# An antibody Fv against a bacterial GST N-terminal domain-containing protein

The starting design was a 223-residue antibody Fv whose loops lay across helices, strands and connecting loops of a bacterial GST N-terminal domain-containing protein.

Target sequence: MDLKLYYKETCPFCKKVLRFIEKKGIKDVELVDIKADEANEKYLIEKGGMDQVPCLFIDEKPMYESMDIIKFLDEKFQ

Starting design: VH: QVQLQESGPGLVKPSETLSLTCTVSGFPVSLDNWHWVRQAPGKGLEWLGVIRPFLSPLYNTPFTSRLTISVDTSKNQFSLKLSSVTAADTAVYYCARAHDEAFAHWGQGTLVTVSS VL: EIVLTQSPDFQSVTPKEKVTITCRASQSVGIALHWYQQKPDQSPKLLIKHAKTLLSGIPSRFSGSGSGTDFTLTINSLEAEDAATYYCQQSFKYPLTFGQGTKLEIK

Structure prediction before any mutation:
Amino acid sequence: MDLKLYYKETCPFCKKVLRFIEKKGIKDVELVDIKADEANEKYLIEKGGMDQVPCLFIDEKPMYESMDIIKFLDEKFQ
Amino acid sequence: QVQLQESGPGLVKPSETLSLTCTVSGFPVSLDNWHWVRQAPGKGLEWLGVIRPFLSPLYNTPFTSRLTISVDTSKNQFSLKLSSVTAADTAVYYCARAHDEAFAHWGQGTLVTVSS
Amino acid sequence: EIVLTQSPDFQSVTPKEKVTITCRASQSVGIALHWYQQKPDQSPKLLIKHAKTLLSGIPSRFSGSGSGTDFTLTINSLEAEDAATYYCQQSFKYPLTFGQGTKLEIK
Repeated sequence: MDLKLYYKETCPFCKKVLRFIEKKGIKDVELVDIKADEANEKYLIEKGGMDQVPCLFIDEKPMYESMDIIKFLDEKFQ
Repeated sequence: QVQLQESGPGLVKPSETLSLTCTVSGFPVSLDNWHWVRQAPGKGLEWLGVIRPFLSPLYNTPFTSRLTISVDTSKNQFSLKLSSVTAADTAVYYCARAHDEAFAHWGQGTLVTVSS
Repeated sequence: EIVLTQSPDFQSVTPKEKVTITCRASQSVGIALHWYQQKPDQSPKLLIKHAKTLLSGIPSRFSGSGSGTDFTLTINSLEAEDAATYYCQQSFKYPLTFGQGTKLEIK
């Protein structure tokens, strides 16, 4: 299972997910900053269907909304 | 560009199942979070539940025993079934999509009346 | 469950006046609070997301403020078309909840 969280540092809802990951000690999520490289934002739009963060890609399929991303990670990494 | 449209019967008998479908255009139903919200005549908005990728549907507490939300990816639709309805379930039912945590896209709403 | 309490429930208003609607949350929702306008026989329309971010196409006379538990929607110089019911909604935690609504009518 390949997990990639697309985020930006100025997004409060992204920070909510990042804090959860840190608090739970989750290591198996790749963090992808959409402002660090234009290719990251391009991938998000092309594969996610919209320029919205946070977006968790689960085996290249998007999951939006910070509350739902957190619920998925909490269930996956108890 | 994303559009939502509710469809289904406008009249349902007490104790039967209310069944509605939301047709989604402009975005794949499999790739996002889809909500149902209702509004009784002259009353406020009430969130019913959400269906999302990779998670079980989530229902508002009063509806957990009666409400089912499901997706049909082949028709690009999601649906609501509410069992054992009473007059208290008479409402306008909306399908909605969240964007940046807020409901930016709503269907036009469909009135469902529960009456004998 | 997070309860949102709006004030007032109803207000009769005169065009050109400033209108203030409040929403109080029973616990902190951060900035995860949004405002909707609903006219009779229409779907709700998102006006403001994240407490104060005005949606594209919404007149600048609308503004939002607050964070945590206390939020305000302001309409500077009310217009006749602003007669509607206004709802706040929180997205901080499930279940998602709405305020009871504030109805504005033109006097």

Residues are numbered sequentially along each chain, not by an antibody scheme. Heavy-chain F54 and L55 covered a largely hydrophobic patch around target M63 and F72. Beside it, heavy-chain N33 and R52 and light-chain Y94 converged on target D68. Heavy-chain E101 reached target E65 and S66, while light-chain I31, A32 and H50 lined target P12 and F13.

All structures and outcomes here were computed, and none was measured in a laboratory. Each round mutated the current lead, initially the starting design.

## The first heavy-chain loop and the interface rim

Round 1 combined heavy-chain L31→Y / light-chain S91→T. The leucine had rested on target P62, and the serine had grazed target M67. The pair raised predicted affinity and became the current lead. The tyrosine reached target G48 as well as P62, while the threonine remained marginal. Broader packing may have helped, but neither mutation was tested alone.

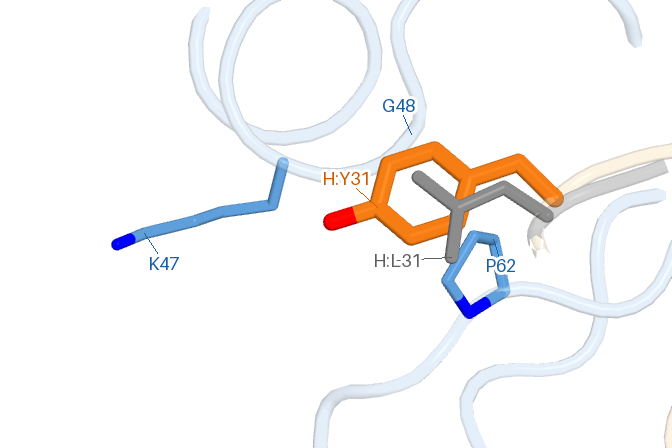
Heavy-chain L31→Y near target K47, G48 and P62, with the old side chain gray, the new one orange and target residues blue. Dashes in these pictures mark polar contacts in a single prediction; the text follows the consensus of the predictions, so the two can differ.

Round 2 introduced heavy-chain F27→S / D100→T. The phenylalanine had covered target G49 and M50; the aspartate had touched target Q52 and made a backbone hydrogen bond to E65. The modelled binder held the target less firmly. The threonine retained both partners, but the serine had no lasting contact, making lost aromatic packing a plausible, unproven cause.

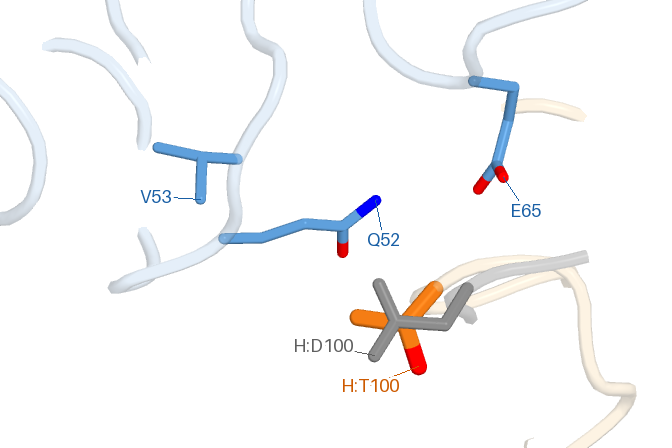
Heavy-chain D100→T beside target Q52, V53 and E65.

## The third light-chain loop

Round 3 made light-chain F92→D, replacing a ring that had only brushed target M67. Predicted binding went up, and this variant became the current lead. The aspartate formed a salt bridge with target K16, suggesting that a complementary charge served better here than an underused hydrophobic group.

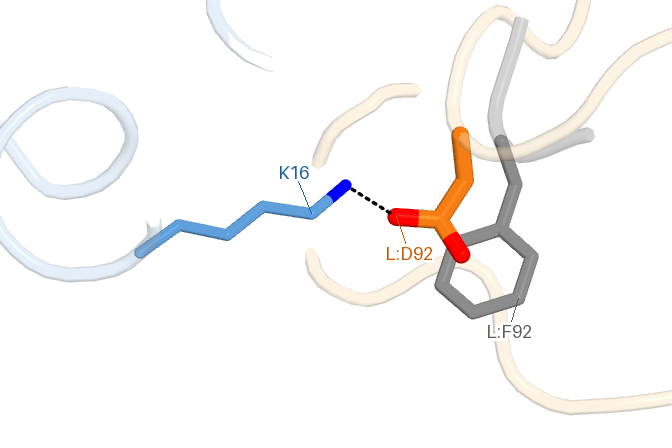
Light-chain F92→D beside target K16.

Round 4 tested light-chain Y94→R. The tyrosine had lain against target M67 and D68 and hydrogen-bonded to the latter. The mutation was predicted to weaken binding greatly. No reliable bound arrangement emerged, so the reason was uncertain, but a charge opposite to the target's aspartate apparently could not replace the ring's fit.

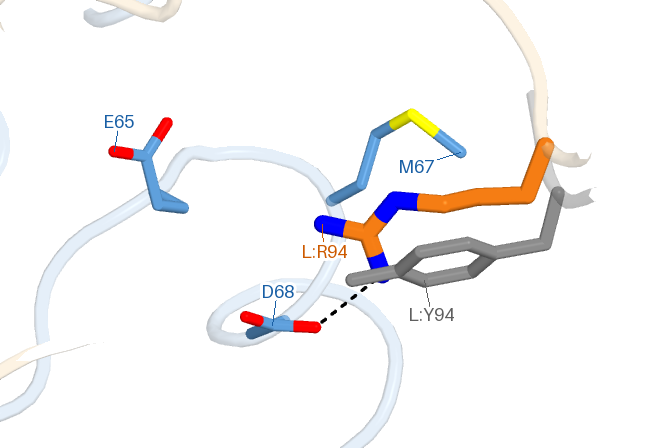
Light-chain Y94→R with target E65, M67 and D68.

Round 5 tried light-chain Y94→F, removing just the hydroxyl that had bonded to target D68. This lowered predicted affinity. The ring still met target M67 and D68, but the hydrogen bond was gone. Together, the two substitutions suggested that both ring and hydroxyl contributed.

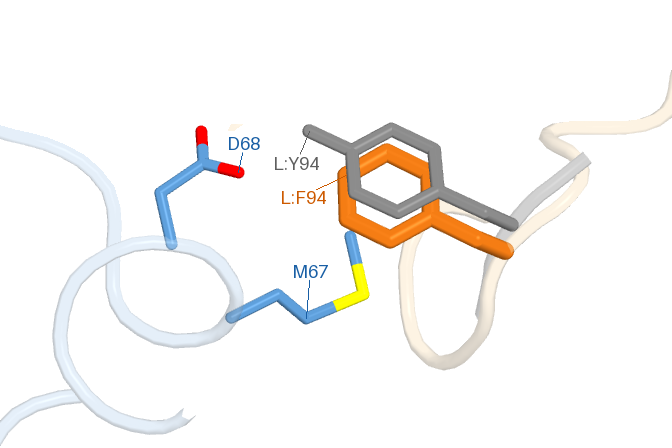
Light-chain Y94→F beside target M67 and D68.

## The second heavy-chain loop and the hydrophobic patch

Round 6 made heavy-chain F54→V, where the ring had nestled against target I58, K61 and F72. The modelled binder held the target far less firmly. Valine touched target M63 and F72 but missed I58 and K61. Hydrophobic character alone seemed insufficient without the reach to span the patch.

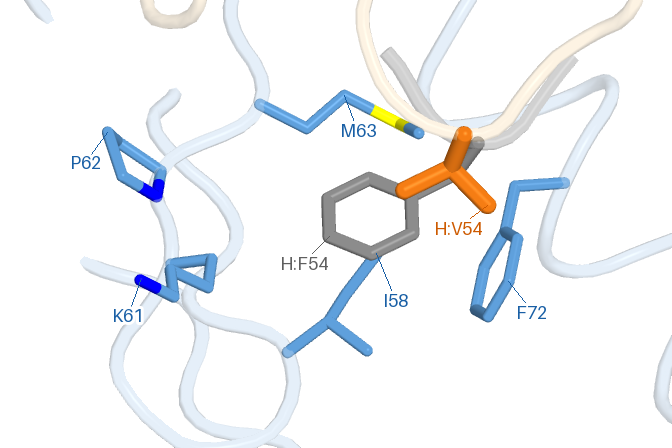
Heavy-chain F54→V among target I58, K61, P62, M63 and F72.

Round 7 paired heavy-chain F54→Y / L55→R, changing the same ring and a leucine that had contacted target M63, D68, K71 and F72. Predicted binding fell steeply, and the Fv could not be placed with confidence. Burying polar groups on this patch was probably costly, though the two effects could not be separated.

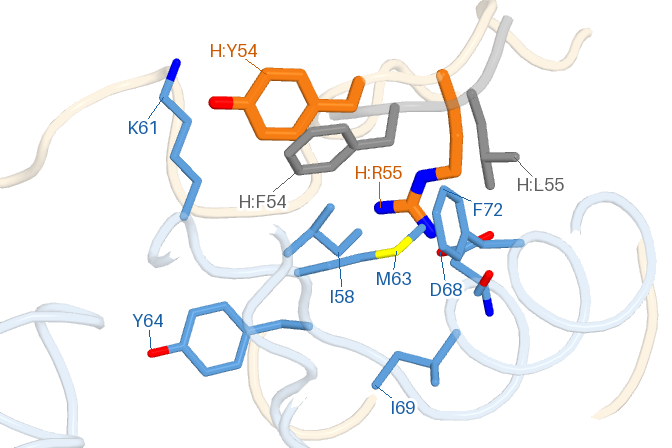
Heavy-chain F54→Y / L55→R, overlaid on the current lead's pose, near target I58, K61, M63, D68 and F72.

## The third heavy-chain loop

Round 8 tested heavy-chain R97→L at a residue that had only skimmed target M50. The mutation was predicted to weaken binding. Leucine found no steady partner, and heavy-chain E101 lost its backbone hydrogen bond to target E65. The arginine may have acted indirectly, by supporting the loop's shape.

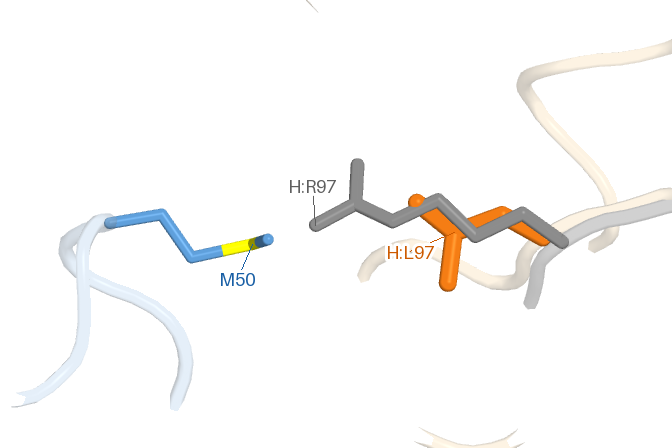
Heavy-chain R97→L near target M50.

Round 9 made heavy-chain E101→Y. The glutamate had leaned on target F13, hydrogen-bonded to S66 and made a backbone hydrogen bond to E65, despite their like charges. The change lowered predicted affinity. Tyrosine lay against target F13, P54, E65 and S66 without either bond, so extra packing apparently did not repay the lost polar contacts.

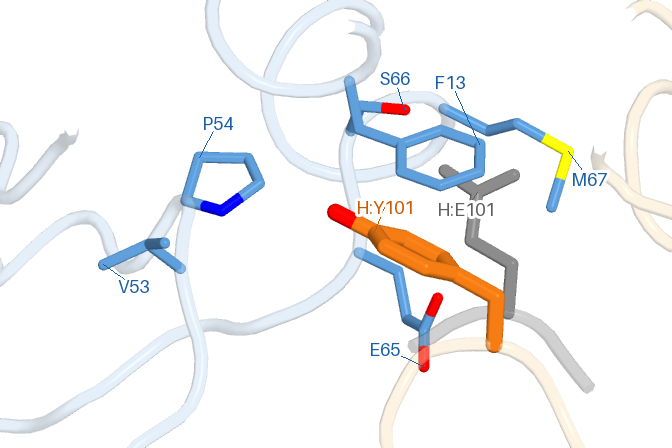
Heavy-chain E101→Y among target F13, P54, E65 and S66.

Round 10 introduced heavy-chain A98→L, enlarging a residue that had touched target E65. The modelled binder held the target more firmly and became the current lead. Leucine kept the same partner, and light-chain L96 regained contact with target M67. Better filling of space was a possible reason, although the contacts did not settle it.

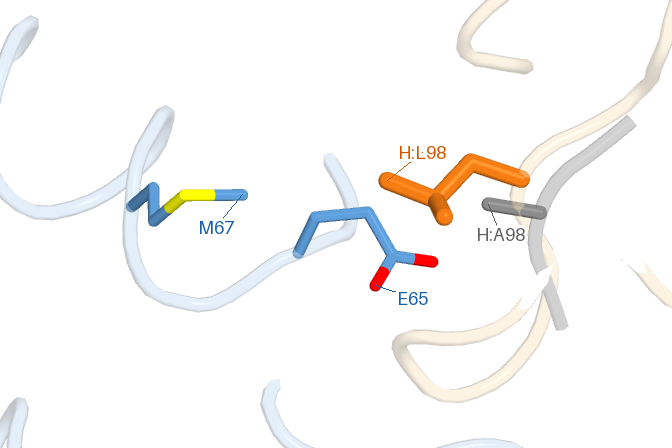
Heavy-chain A98→L near target E65 and M67.

## Around the patch and the acidic center

Round 11 combined heavy-chain P53→L / R97→G. The proline had lightly touched target P62 and M63, and the arginine target M50. Predicted binding dropped sharply. The leucine remained peripheral, the glycine had no stable contact, and heavy-chain D100 lost its backbone bond to target E65. Removing proline and adding glycine could each have loosened a loop.

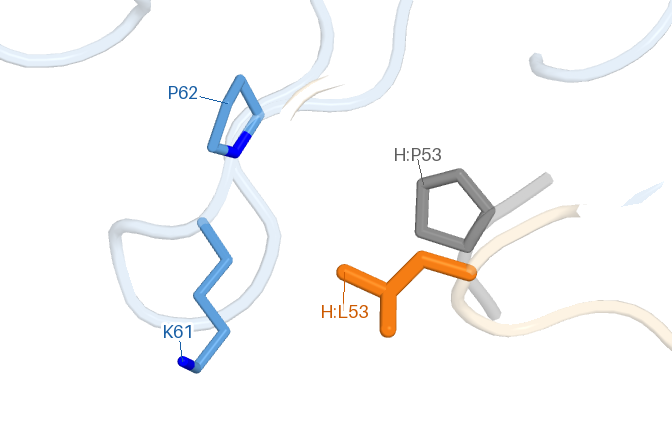
Heavy-chain P53→L near target K61 and P62.

Round 12 joined heavy-chain L55→K / light-chain T91→S. The leucine had sat among target M63, D68, K71 and F72, while the threonine had scarcely reached target M67. The pair was predicted to weaken binding severely and gave no dependable pose. Since serine had been tolerated in the starting design, the likelier cause was a positive charge on the hydrophobic patch, close to target K71.

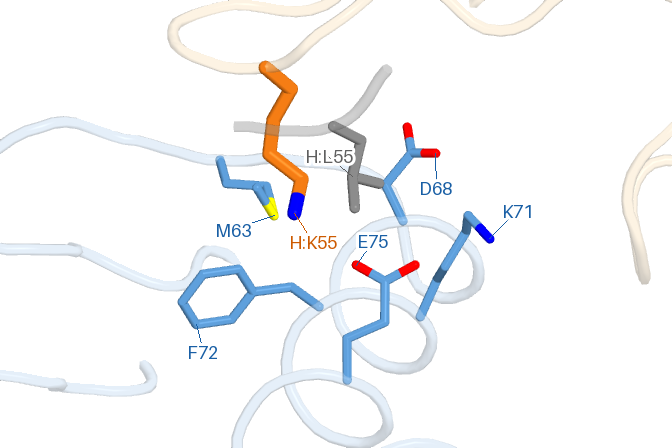
Heavy-chain L55→K with target M63, D68, K71, F72 and E75.

Round 13 tried heavy-chain E101→R, reversing the charge of the residue that had bonded to target S66 beside E65. This greatly lowered predicted affinity. Arginine formed a salt bridge with target E65 and touched F13 and M67, but lost the hydrogen bonds to S66. As with tyrosine, giving up that serine contact seemed to outweigh any relief of charge repulsion.

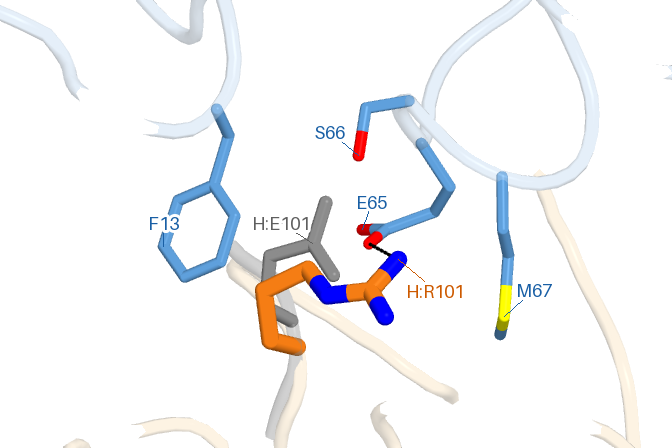
Heavy-chain E101→R among target F13, E65, S66 and M67.

Round 14 made heavy-chain N33→E. The asparagine had rested against target E65 and hydrogen-bonded to D68. The binder was expected to hold the target much less firmly, and its placement became uncertain. Glutamate probably suffered from putting a negative charge between two acids while removing a hydrogen-bond donor.

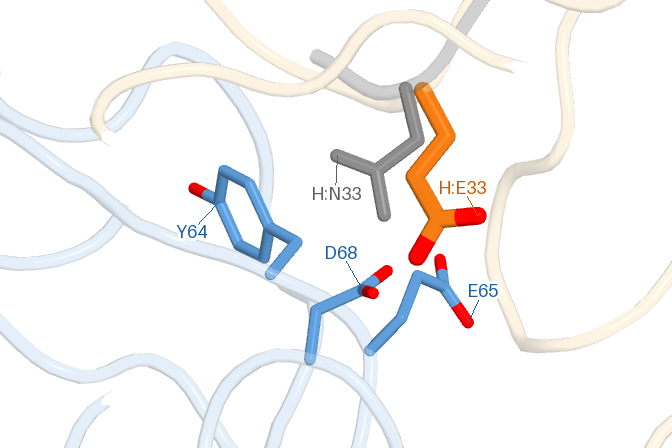
Heavy-chain N33→E, overlaid on the current lead's pose, near target Y64, E65 and D68.

## The target loop around Q52

Round 15 tested heavy-chain D100→E, where the aspartate had made backbone hydrogen bonds to target Q52 and E65. Predicted binding stayed about flat, and the current lead was retained. Glutamate kept the bond to target Q52 and added packing there, perhaps offsetting the lost bond to E65.

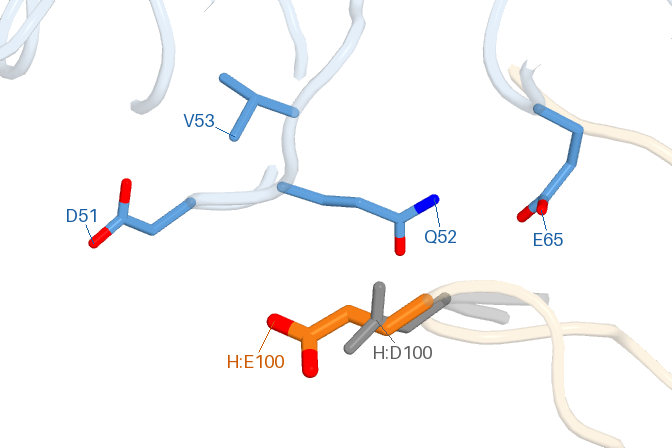
Heavy-chain D100→E near target D51, Q52, V53 and E65.

Round 16 combined heavy-chain Y31→E / H99→Y. The tyrosine had lain on target P62, and the histidine had hydrogen-bonded to target Q52. The pair was predicted to weaken binding greatly. The glutamate still touched target P62, and the new tyrosine met target M50 and Q52 and bonded to D51. However, heavy-chain D100 and E101 both lost their backbone bonds to target E65. Their loop may have shifted, though neither mutation could be singled out.

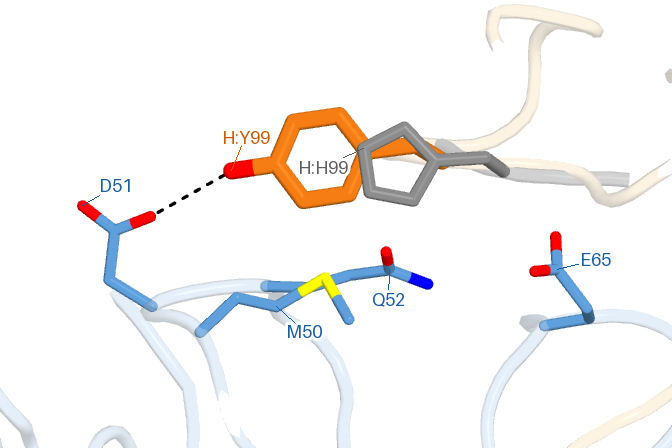
Heavy-chain H99→Y among target M50, D51, Q52 and E65.

## The assembled interface

The best-ranked variant came from round 10 and carried heavy-chain L31→Y / A98→L and light-chain S91→T / F92→D. It was predicted to bind far better than the starting design, with a confidently modelled interface.

Final design: VH: QVQLQESGPGLVKPSETLSLTCTVSGFPVSYDNWHWVRQAPGKGLEWLGVIRPFLSPLYNTPFTSRLTISVDTSKNQFSLKLSSVTAADTAVYYCARLHDEAFAHWGQGTLVTVSS VL: EIVLTQSPDFQSVTPKEKVTITCRASQSVGIALHWYQQKPDQSPKLLIKHAKTLLSGIPSRFSGSGSGTDFTLTINSLEAEDAATYYCQQTDKYPLTFGQGTKLEIK

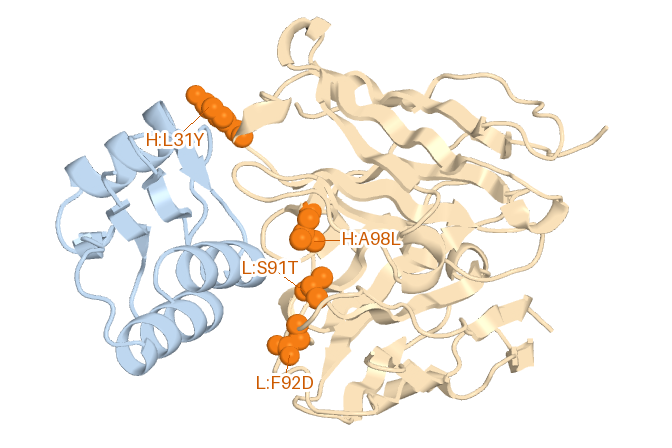
The whole final complex, with the target pale blue, the binder pale orange and side chains that differ from the start as orange spheres.

The predictions favored a large aromatic at heavy-chain 54 and leucine at heavy-chain 55 over the target's hydrophobic patch. Around target D68, they favored the neutral donors of heavy-chain N33 and light-chain Y94, alongside a salt bridge from heavy-chain R52, which was never varied. Glutamate at heavy-chain 101 suited target S66, aspartate at light-chain 92 complemented target K16, and leucine outranked alanine at heavy-chain 98. Support for aromatics at heavy-chain 27 and 31 came only from paired mutations.

The predictions argued against shortening or charging the side chains on the patch, placing an acid between target E65 and D68, replacing heavy-chain R97 despite its sparse contacts, and trading the hydrogen bonds to target S66 for bulk or an opposite charge.